Client: The target is a MerR family transcriptional regulator from Lactobacillus: MPTKSQFKNIFRNLEVGIGEASKVTGVSQRQLRYWEEKGYIVPLESDGGVRTYSLGTLMSIAFLKDRLDDGYTLATAVKMLEEHKNKIRILSKFGRVMNQSVEVEEDETGEGGVIKFGKVTSEDQQEYQLEGVINKDEHYFRLKKLKNNSKNA

The starting nanobody is: QVQLQESGGGLVQAGGSLRLSCTTSGLPFGNGLYSWFRQAPGEEREFVGAIVWLLGLTDYADSVKGRFTISRDNAKNTFYLQMNSLKTEDTAVYYCAALLNLFNPDTEEYGYWGQGTQVTVSS

Here is the predicted structure of the unmutated complex.
């Protein structure tokens, strides 16, 4: 998987003024100022006091507009935004943990192999290596219990 | 489970065009940075391009700017890579991927990947 710095840099420094934020999101500048006044969005202030909008703020604005276009009140849309952020944070963390570096080991025949998906933890705190096994006629998942003294294996 | 699935790969002559599709399922509606990567044999996986789904903002690797275009279709939960003016150097397995948390991107990595589709450009 690419490193954080390689893809973060595509949008890392995205900061736009209120005019561009309005154009990109379709929300009027007056509405943006109102949402800021109410504390529903929080733009950045750059050197010199110029207000800028990060990618994260633009995403919040776009989400709110989408909910308002569906007929929700602004207050309800704001609650939905916070719930959405929490869901996204959890899904992103879960995806990253479950899709860590995948290693593939082919067998000597080249007809099958083992895919190592990484470490998983059961609810009773036992750690396992999750693997996918593929051969000519079958495929299945297996869990290999990890030893307590080799938690990094 | 969240899944990404590529389609549309194949064999094409240099100078030709091909469109790849990536269908998403199980993801929250419209949230995320949706991206294409490629990997040629013996090489590291490289970034091709990306779209911020909700905003429509795109960016591309220098090697493909002007030739490749990413688009989306909200109704089909699908995004596309339109590849024009293909070169033999574009031969690779192409992957789609998703990075979901754009609210705090500094700490995020791609957590969702497709299985890949082969694109072969013959001279």
């Amino acid at each position: 998987m690419p490193t954080k710095s390689q893809f973060k840099n595509i949008f890392r420094n995205l900061e736009v003024g209120i005019g561009e934020a309005s154009k990109v999101t379709g929300v009027s500048q007056r509405q943006l100022r109102y949402w800021e006044e109410k504390g529903y969005i929080v733009p950045l202030e750059s050197d010199g006091g110029v207000r800028t909008y990060s990618l994260g703020t633009l995403m919040s604005i776009a989400f709110l507009k989408d909910r308002l276009d569906d007929g929700y009140t602004l207050a309800t849309a704001v609650k939905m935004l916070e719930e959405h952020k929490n869901k996204i944070r959890i899904l992103s963390k879960f995806g990253r943990v479950m899709n860590q570096s995948v290693e593939v080991e082919e067998d000597e025949t080249g007809e099958g192999g083992v895919i190592k998906f990484g470490k998983v933890t059961s609810e009773d705190q036992q750690e396992y290596q999750l693997e996918g096994v593929i051969n000519k006629d079958e495929h299945y998942f297996r869990l290999k219990k990890l030893k307590n003294n080799s938690k990094n294996a | 489970q969240v899944q990404l699935q590529e389609s549309g790969g194949g064999l094409v002559q240099a100078g030709g065009s091909l469109r790849l599709s990536c269908t998403t399922s199980g993801l929250p509606f419209g949230n995320g940075l949706y991206s294409w990567f490629r990997q040629a044999p013996g090489e590291e996986r490289e970034f091709v391009g990306a779209i911020v789904w909700l905003l429509g903002l795109t960016d591309y690797a220098d090697s493909v700017k002007g030739r490749f275009t990413i688009s989306r279709d909200n109704a089909k939960n699908t995004f596309y890579l339109q590849m024009n003016s293909l070169k033999t150097e574009d031969t690779a397995v192409y992957y789609c991927a998703a990075l979901l948390n754009l609210f705090n991107p500094d700490t995020e990595e791609y957590g969702y990947w497709g299985q890949g589709t082969q694109v072969t450009v013959s001279s």

Consultant: Every structure and outcome here comes from calculation, and none reflects a measured affinity.

Client: Numbering sequentially along each chain, what does G111N do in the binder's CDR3?

Consultant: Gly111 makes a backbone hydrogen bond to target Asn99. With asparagine, predicted binding is essentially unchanged, so the starting design remains the baseline. The pose shifts, that bond disappears, and Asn111 only grazes target Ser92, Gly95 and Arg96. Gains and losses elsewhere may cancel out.

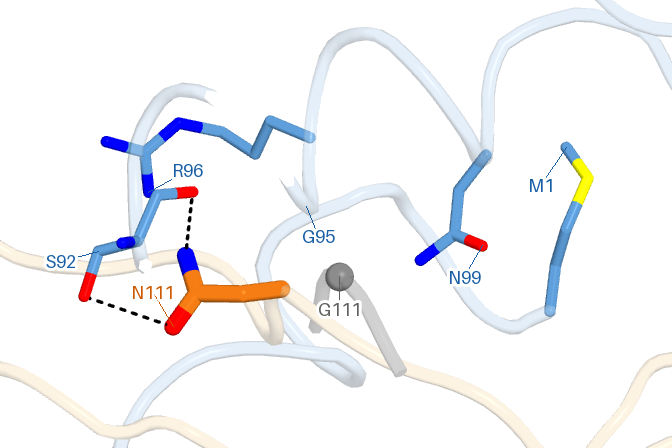
G111N is shown with target Ser92, Gly95, Arg96 and Asn99, the old side chain in gray, the new in orange and the target's residues in blue. Dashes in these pictures mark polar contacts in a single prediction; a bond that most other predictions lack is treated as absent in the text.

Client: What about L102H with G111E?

Consultant: Binder Leu102 rests against target Leu55 and Met59, while Gly111 has its bond to Asn99. This mutant is disfavored by the calculation. Glu111 gains a hydrogen bond to target Ser92 and a salt bridge to Arg96, but His102 keeps only Met59. A polar ring on a hydrophobic patch may cost more than the charge pair returns, though the two effects are not separated.

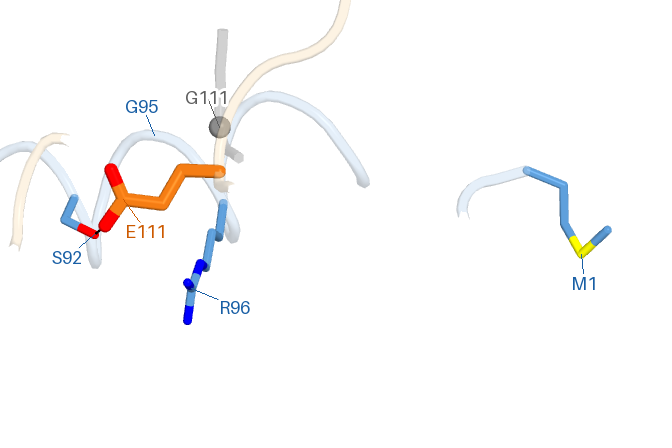
G111E is shown with target Ser92, Gly95 and Arg96.

Client: And G111D alone?

Consultant: It replaces the same glycine bonded to target Asn99. Predicted binding is improved, and this becomes the baseline. Asp111 hydrogen-bonds to target Ser92 and forms a salt bridge with Arg96. Since the similarly sized but neutral asparagine brings no gain, the negative charge probably matters.

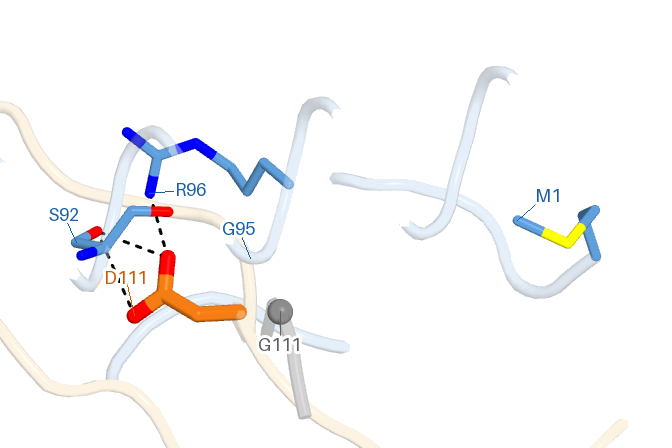
G111D is shown with target Ser92, Gly95 and Arg96.

Client: How does L102F fare?

Consultant: Binder Leu102 lies against target Leu55 and Met59. With phenylalanine, predicted binding is greatly reduced. The ring touches target Gly56 and Met59, and nearby contacts rearrange, with binder Leu54 losing Met59. Being hydrophobic is apparently not enough here, and leucine's shape may fit better.

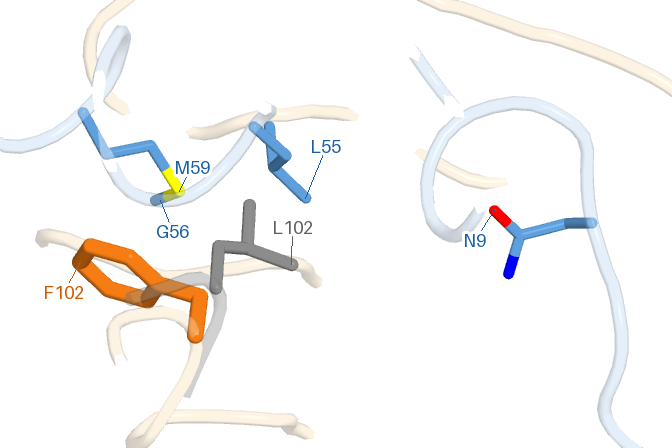
L102F is shown with target Leu55, Gly56 and Met59.

Client: What happens with L55Y in CDR2?

Consultant: The binder's own Leu55 sits among target Val24, Leu58 and Met59. The mutant is less likely to bind, by the model. Tyrosine keeps those partners, adds target Thr25 and hydrogen-bonds to the Leu58 backbone. However, the pose shifts, and CDR1 loses contacts with target Phe63, His84 and Leu91, which may outweigh the local gain.

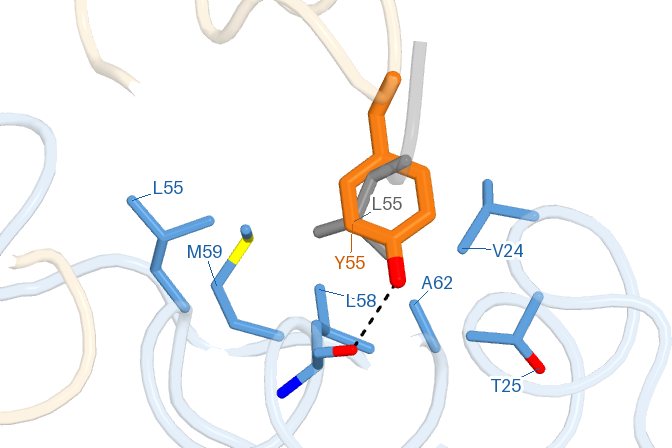
L55Y is shown with target Val24, Thr25, Leu58 and Met59.

Client: How about V52F together with F103T?

Consultant: Binder Val52 touches target Phe11, and binder Phe103 nestles among target Met59, Ser60, Leu81, His84 and Lys85. The pair is strongly disfavored by the calculation. No reliable pose emerges, so the new contacts are unknown. Crowding at position 52 and losing the ring at 103 are both plausible causes.

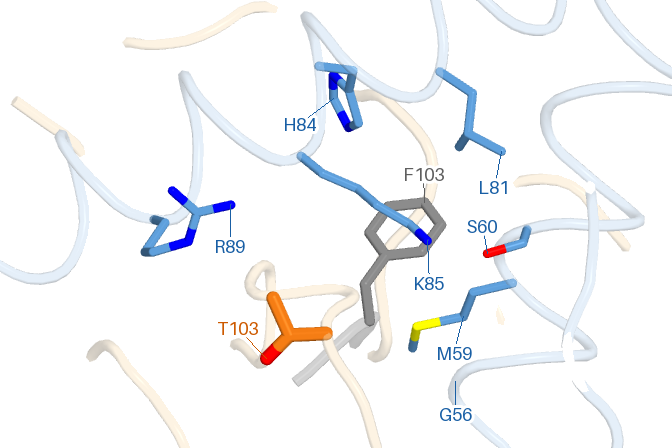
F103T is shown with target Met59, Ser60, Leu81, His84 and Lys85.

Client: What do L100F and E109D do?

Consultant: In CDR3, Leu100 contacts target Leu91, and Glu109 forms a salt bridge with target Lys4. Predicted binding is sharply reduced. Asp109 keeps the bridge, but Phe100 finds no consistent partner and CDR1 loses contacts. That casts suspicion on the phenylalanine, although neither substitution is tested alone.

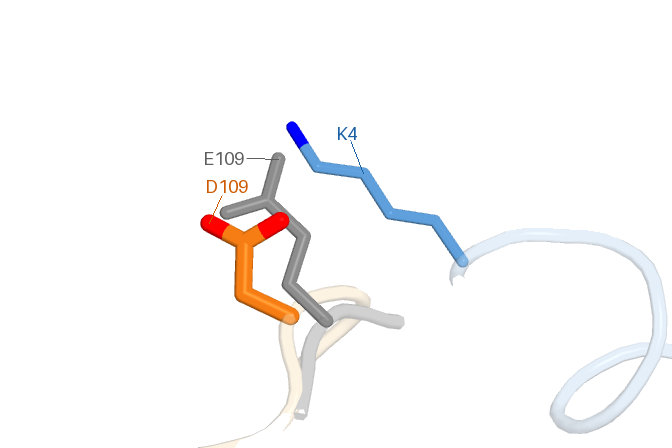
E109D is shown with target Lys4, the old binder laid onto the new pose.

Client: And N31Y with L54A?

Consultant: Asn31 in CDR1 touches target His84, while Leu54 in CDR2 meets target Met59 and Ala62. The calculation favors this mutant, so both substitutions join G111D in the baseline. Tyr31 lies against target Ala62 and Phe63 and hydrogen-bonds to Asp66 and Arg67, while Ala54 retains Met59. Tyrosine offers a ring for the nonpolar surface and a hydroxyl for its charged edge. The smaller alanine may make room for it, but the credit belongs to the pair.

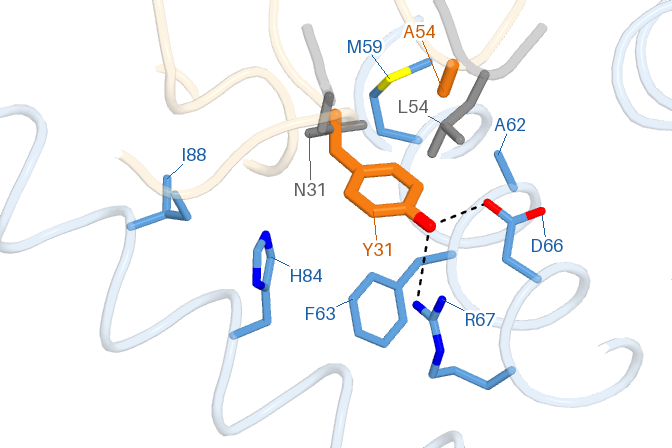
N31Y and L54A are shown with target Met59, Ala62, Phe63, Asp66, Arg67 and His84.

Client: What does D111V do?

Consultant: Binder Asp111 holds target Ser92 and Arg96 through its carboxylate. With valine, predicted binding is reduced. The hydrogen bond and salt bridge vanish, the pose moves, and Val111 meets target Phe7 instead. This supports the idea that the site prefers a negative charge.

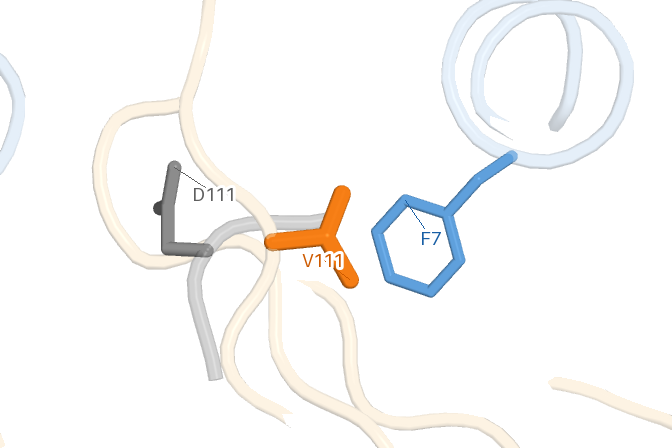
D111V is shown with target Phe7, the old binder laid onto the new pose.

Client: Suppose V52F is combined with D111L?

Consultant: Binder Val52 now contacts target Phe11, Leu55 and Met59, and Asp111 has its links to Ser92 and Arg96. By the model, this mutant is far less likely to bind, and it cannot be placed with confidence. Leucine cannot form the salt bridge, and phenylalanine may be too bulky, but their shares of the loss are unknown.

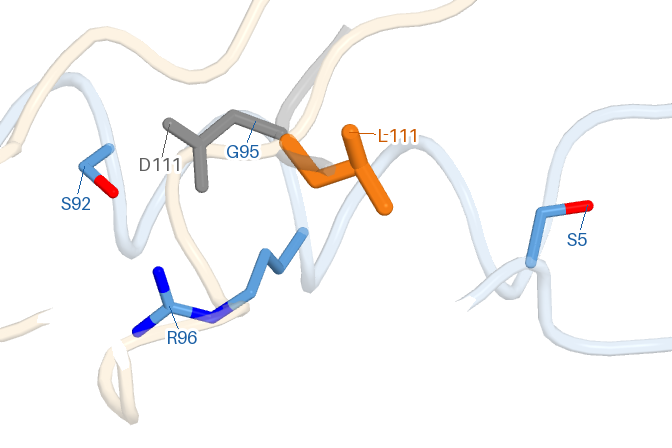
D111L is shown with target Ser92, Gly95 and Arg96, the mutant laid onto the earlier design's pose.

Client: And V52F with L100T?

Consultant: Val52 has those same hydrophobic neighbors, and binder Leu100 touches target Ile88 in this baseline. Predicted binding is greatly reduced, again without a trustworthy pose. Every mutant containing Phe52 behaves this way, suggesting that the ring does not fit, though it always comes with another substitution.

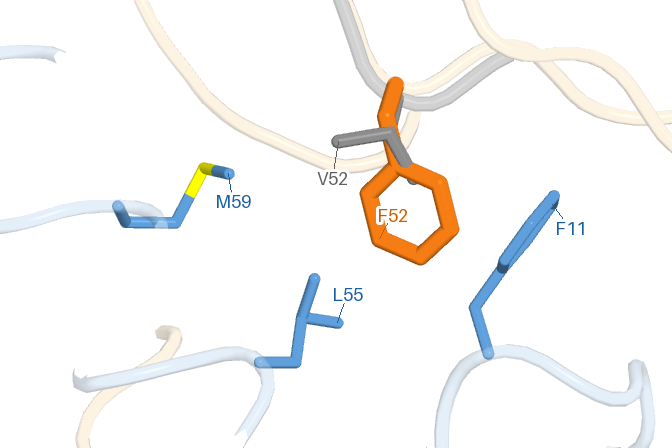
V52F is shown with target Phe11, Leu55 and Met59, the mutant laid onto the earlier design's pose.

Client: What about L55Y alongside N101D?

Consultant: Binder Leu55 contacts target Leu58 and Met59, and binder Asn101 touches target Ile88. Predicted binding is about unchanged, so neither substitution is kept. Asp101 still meets Ile88. Tyr55 adds target Val24, Thr25 and Ala62, with hydrogen bonds to the backbones of Leu58 and Ala62, yet these extra contacts bring no net gain. Either the newer baseline or N101D could explain why this differs from L55Y alone.

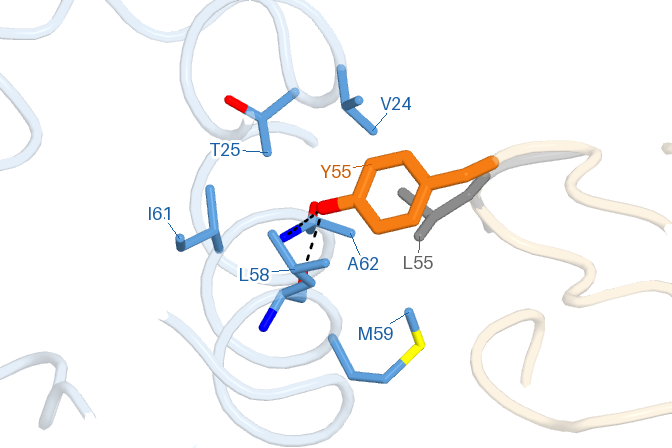
L55Y is shown with target Val24, Thr25, Leu58, Met59 and Ala62.

Client: How do V52I and T107N fare?

Consultant: Binder Val52 sits against target Phe11, Leu55 and Met59, while Thr107 in CDR3 leans on target Arg96. The mutant is more likely to bind, by the model, and becomes the baseline. Ile52 keeps the same partners, Asn107 only brushes target Ser92 and Arg96, and binder Phe103 gains target Ile88. Isoleucine may fill the hydrophobic space more snugly, but other contacts are lost, and the changes do not clearly explain the gain or assign it to either substitution.

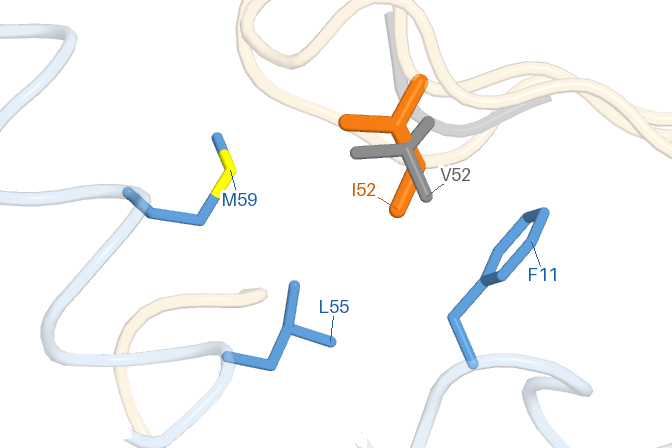
V52I is shown with target Phe11, Leu55 and Met59.

Client: What happens with L57R and Y112T?

Consultant: Binder Leu57 touches target Phe11. Binder Tyr112 lies along target Leu91 and Gly95 and hydrogen-bonds to their backbones. The calculation disfavors this pair. Arg57 still reaches Phe11, but Thr112 has no lasting contact, and binder Pro28 loses target Lys87 and Leu91. Threonine is probably too short to reach that helix, though the new charge at 57 may also contribute.

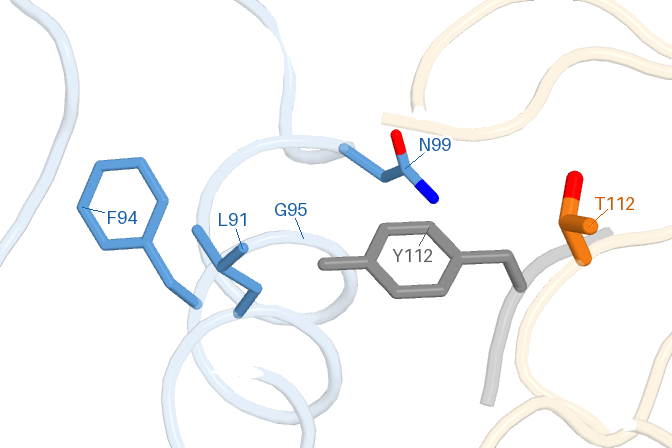
Y112T is shown with target Leu91, Phe94, Gly95 and Asn99.

Client: And Y31L with L33F?

Consultant: Binder Tyr31 contacts target Met59 and Phe63 and hydrogen-bonds to Asp66 and Arg67, while binder Leu33 touches target Asn9 and Phe11. Predicted binding is greatly reduced. Leu31 keeps the nonpolar partners and adds target His84, but loses the hydrogen bonds. Phe33 moves to target Phe7, which loses contact with binder framework residues Phe37 and Arg45. Both the missing hydroxyl and the bulkier residue at 33 could be responsible.

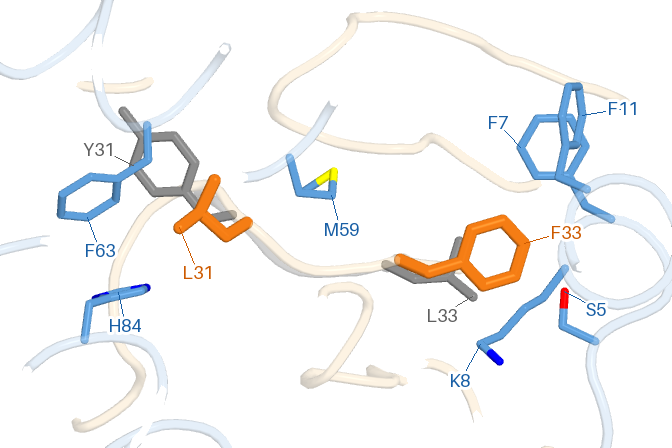
Y31L and L33F are shown with target Phe7, Phe11, Met59, Phe63 and His84.

Client: Which design comes out best overall?

Consultant: The one carrying N31Y, V52I, L54A, T107N and G111D. Its predicted binding is greatly improved over the start, and its interface is modelled with confidence: QVQLQESGGGLVQAGGSLRLSCTTSGLPFGYGLYSWFRQAPGEEREFVGAIIWALGLTDYADSVKGRFTISRDNAKNTFYLQMNSLKTEDTAVYYCAALLNLFNPDNEEYDYWGQGTQVTVSS

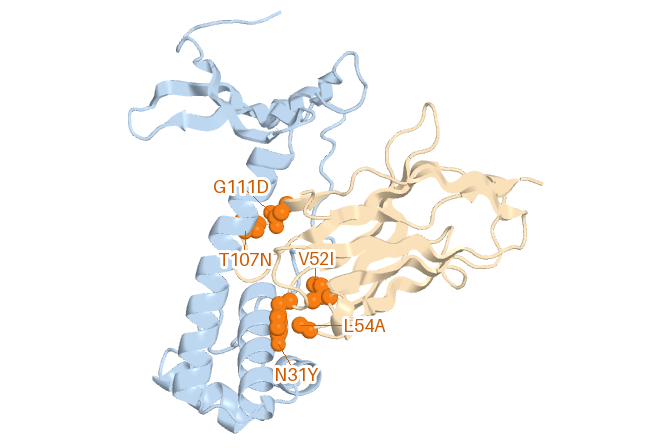
The whole final complex is shown with the target in pale blue, the binder in pale orange and the side chains that differ from the start as orange spheres.

Client: So what does this target want from a binder?

Consultant: The predictions favor closely fitted hydrophobic side chains around target Phe11, Leu55 and Met59. In the binder, that means isoleucine or valine at 52 and leucine at 102, with Phe103 spanning from target Met59 to the helix bearing His84 and Ile88.

Around that center, they favor specific polar partners. Binder Asp111, facing target Ser92 and Arg96, has the clearest support because its gain comes from a single substitution. Binder Tyr31, paired with a small Ala54, reaches target Asp66 and Arg67, and binder Tyr112 bonds to the target backbone at Leu91 and Gly95.

The calculations argue against phenylalanine at binder position 102 and valine in place of Asp111, and show no benefit from tyrosine at 55. With less certainty, since these come in pairs, they disfavor phenylalanine at 33, 52 or 100 and removing the rings at 31, 103 or 112. Added bulk generally appears less useful than matching shape and charge.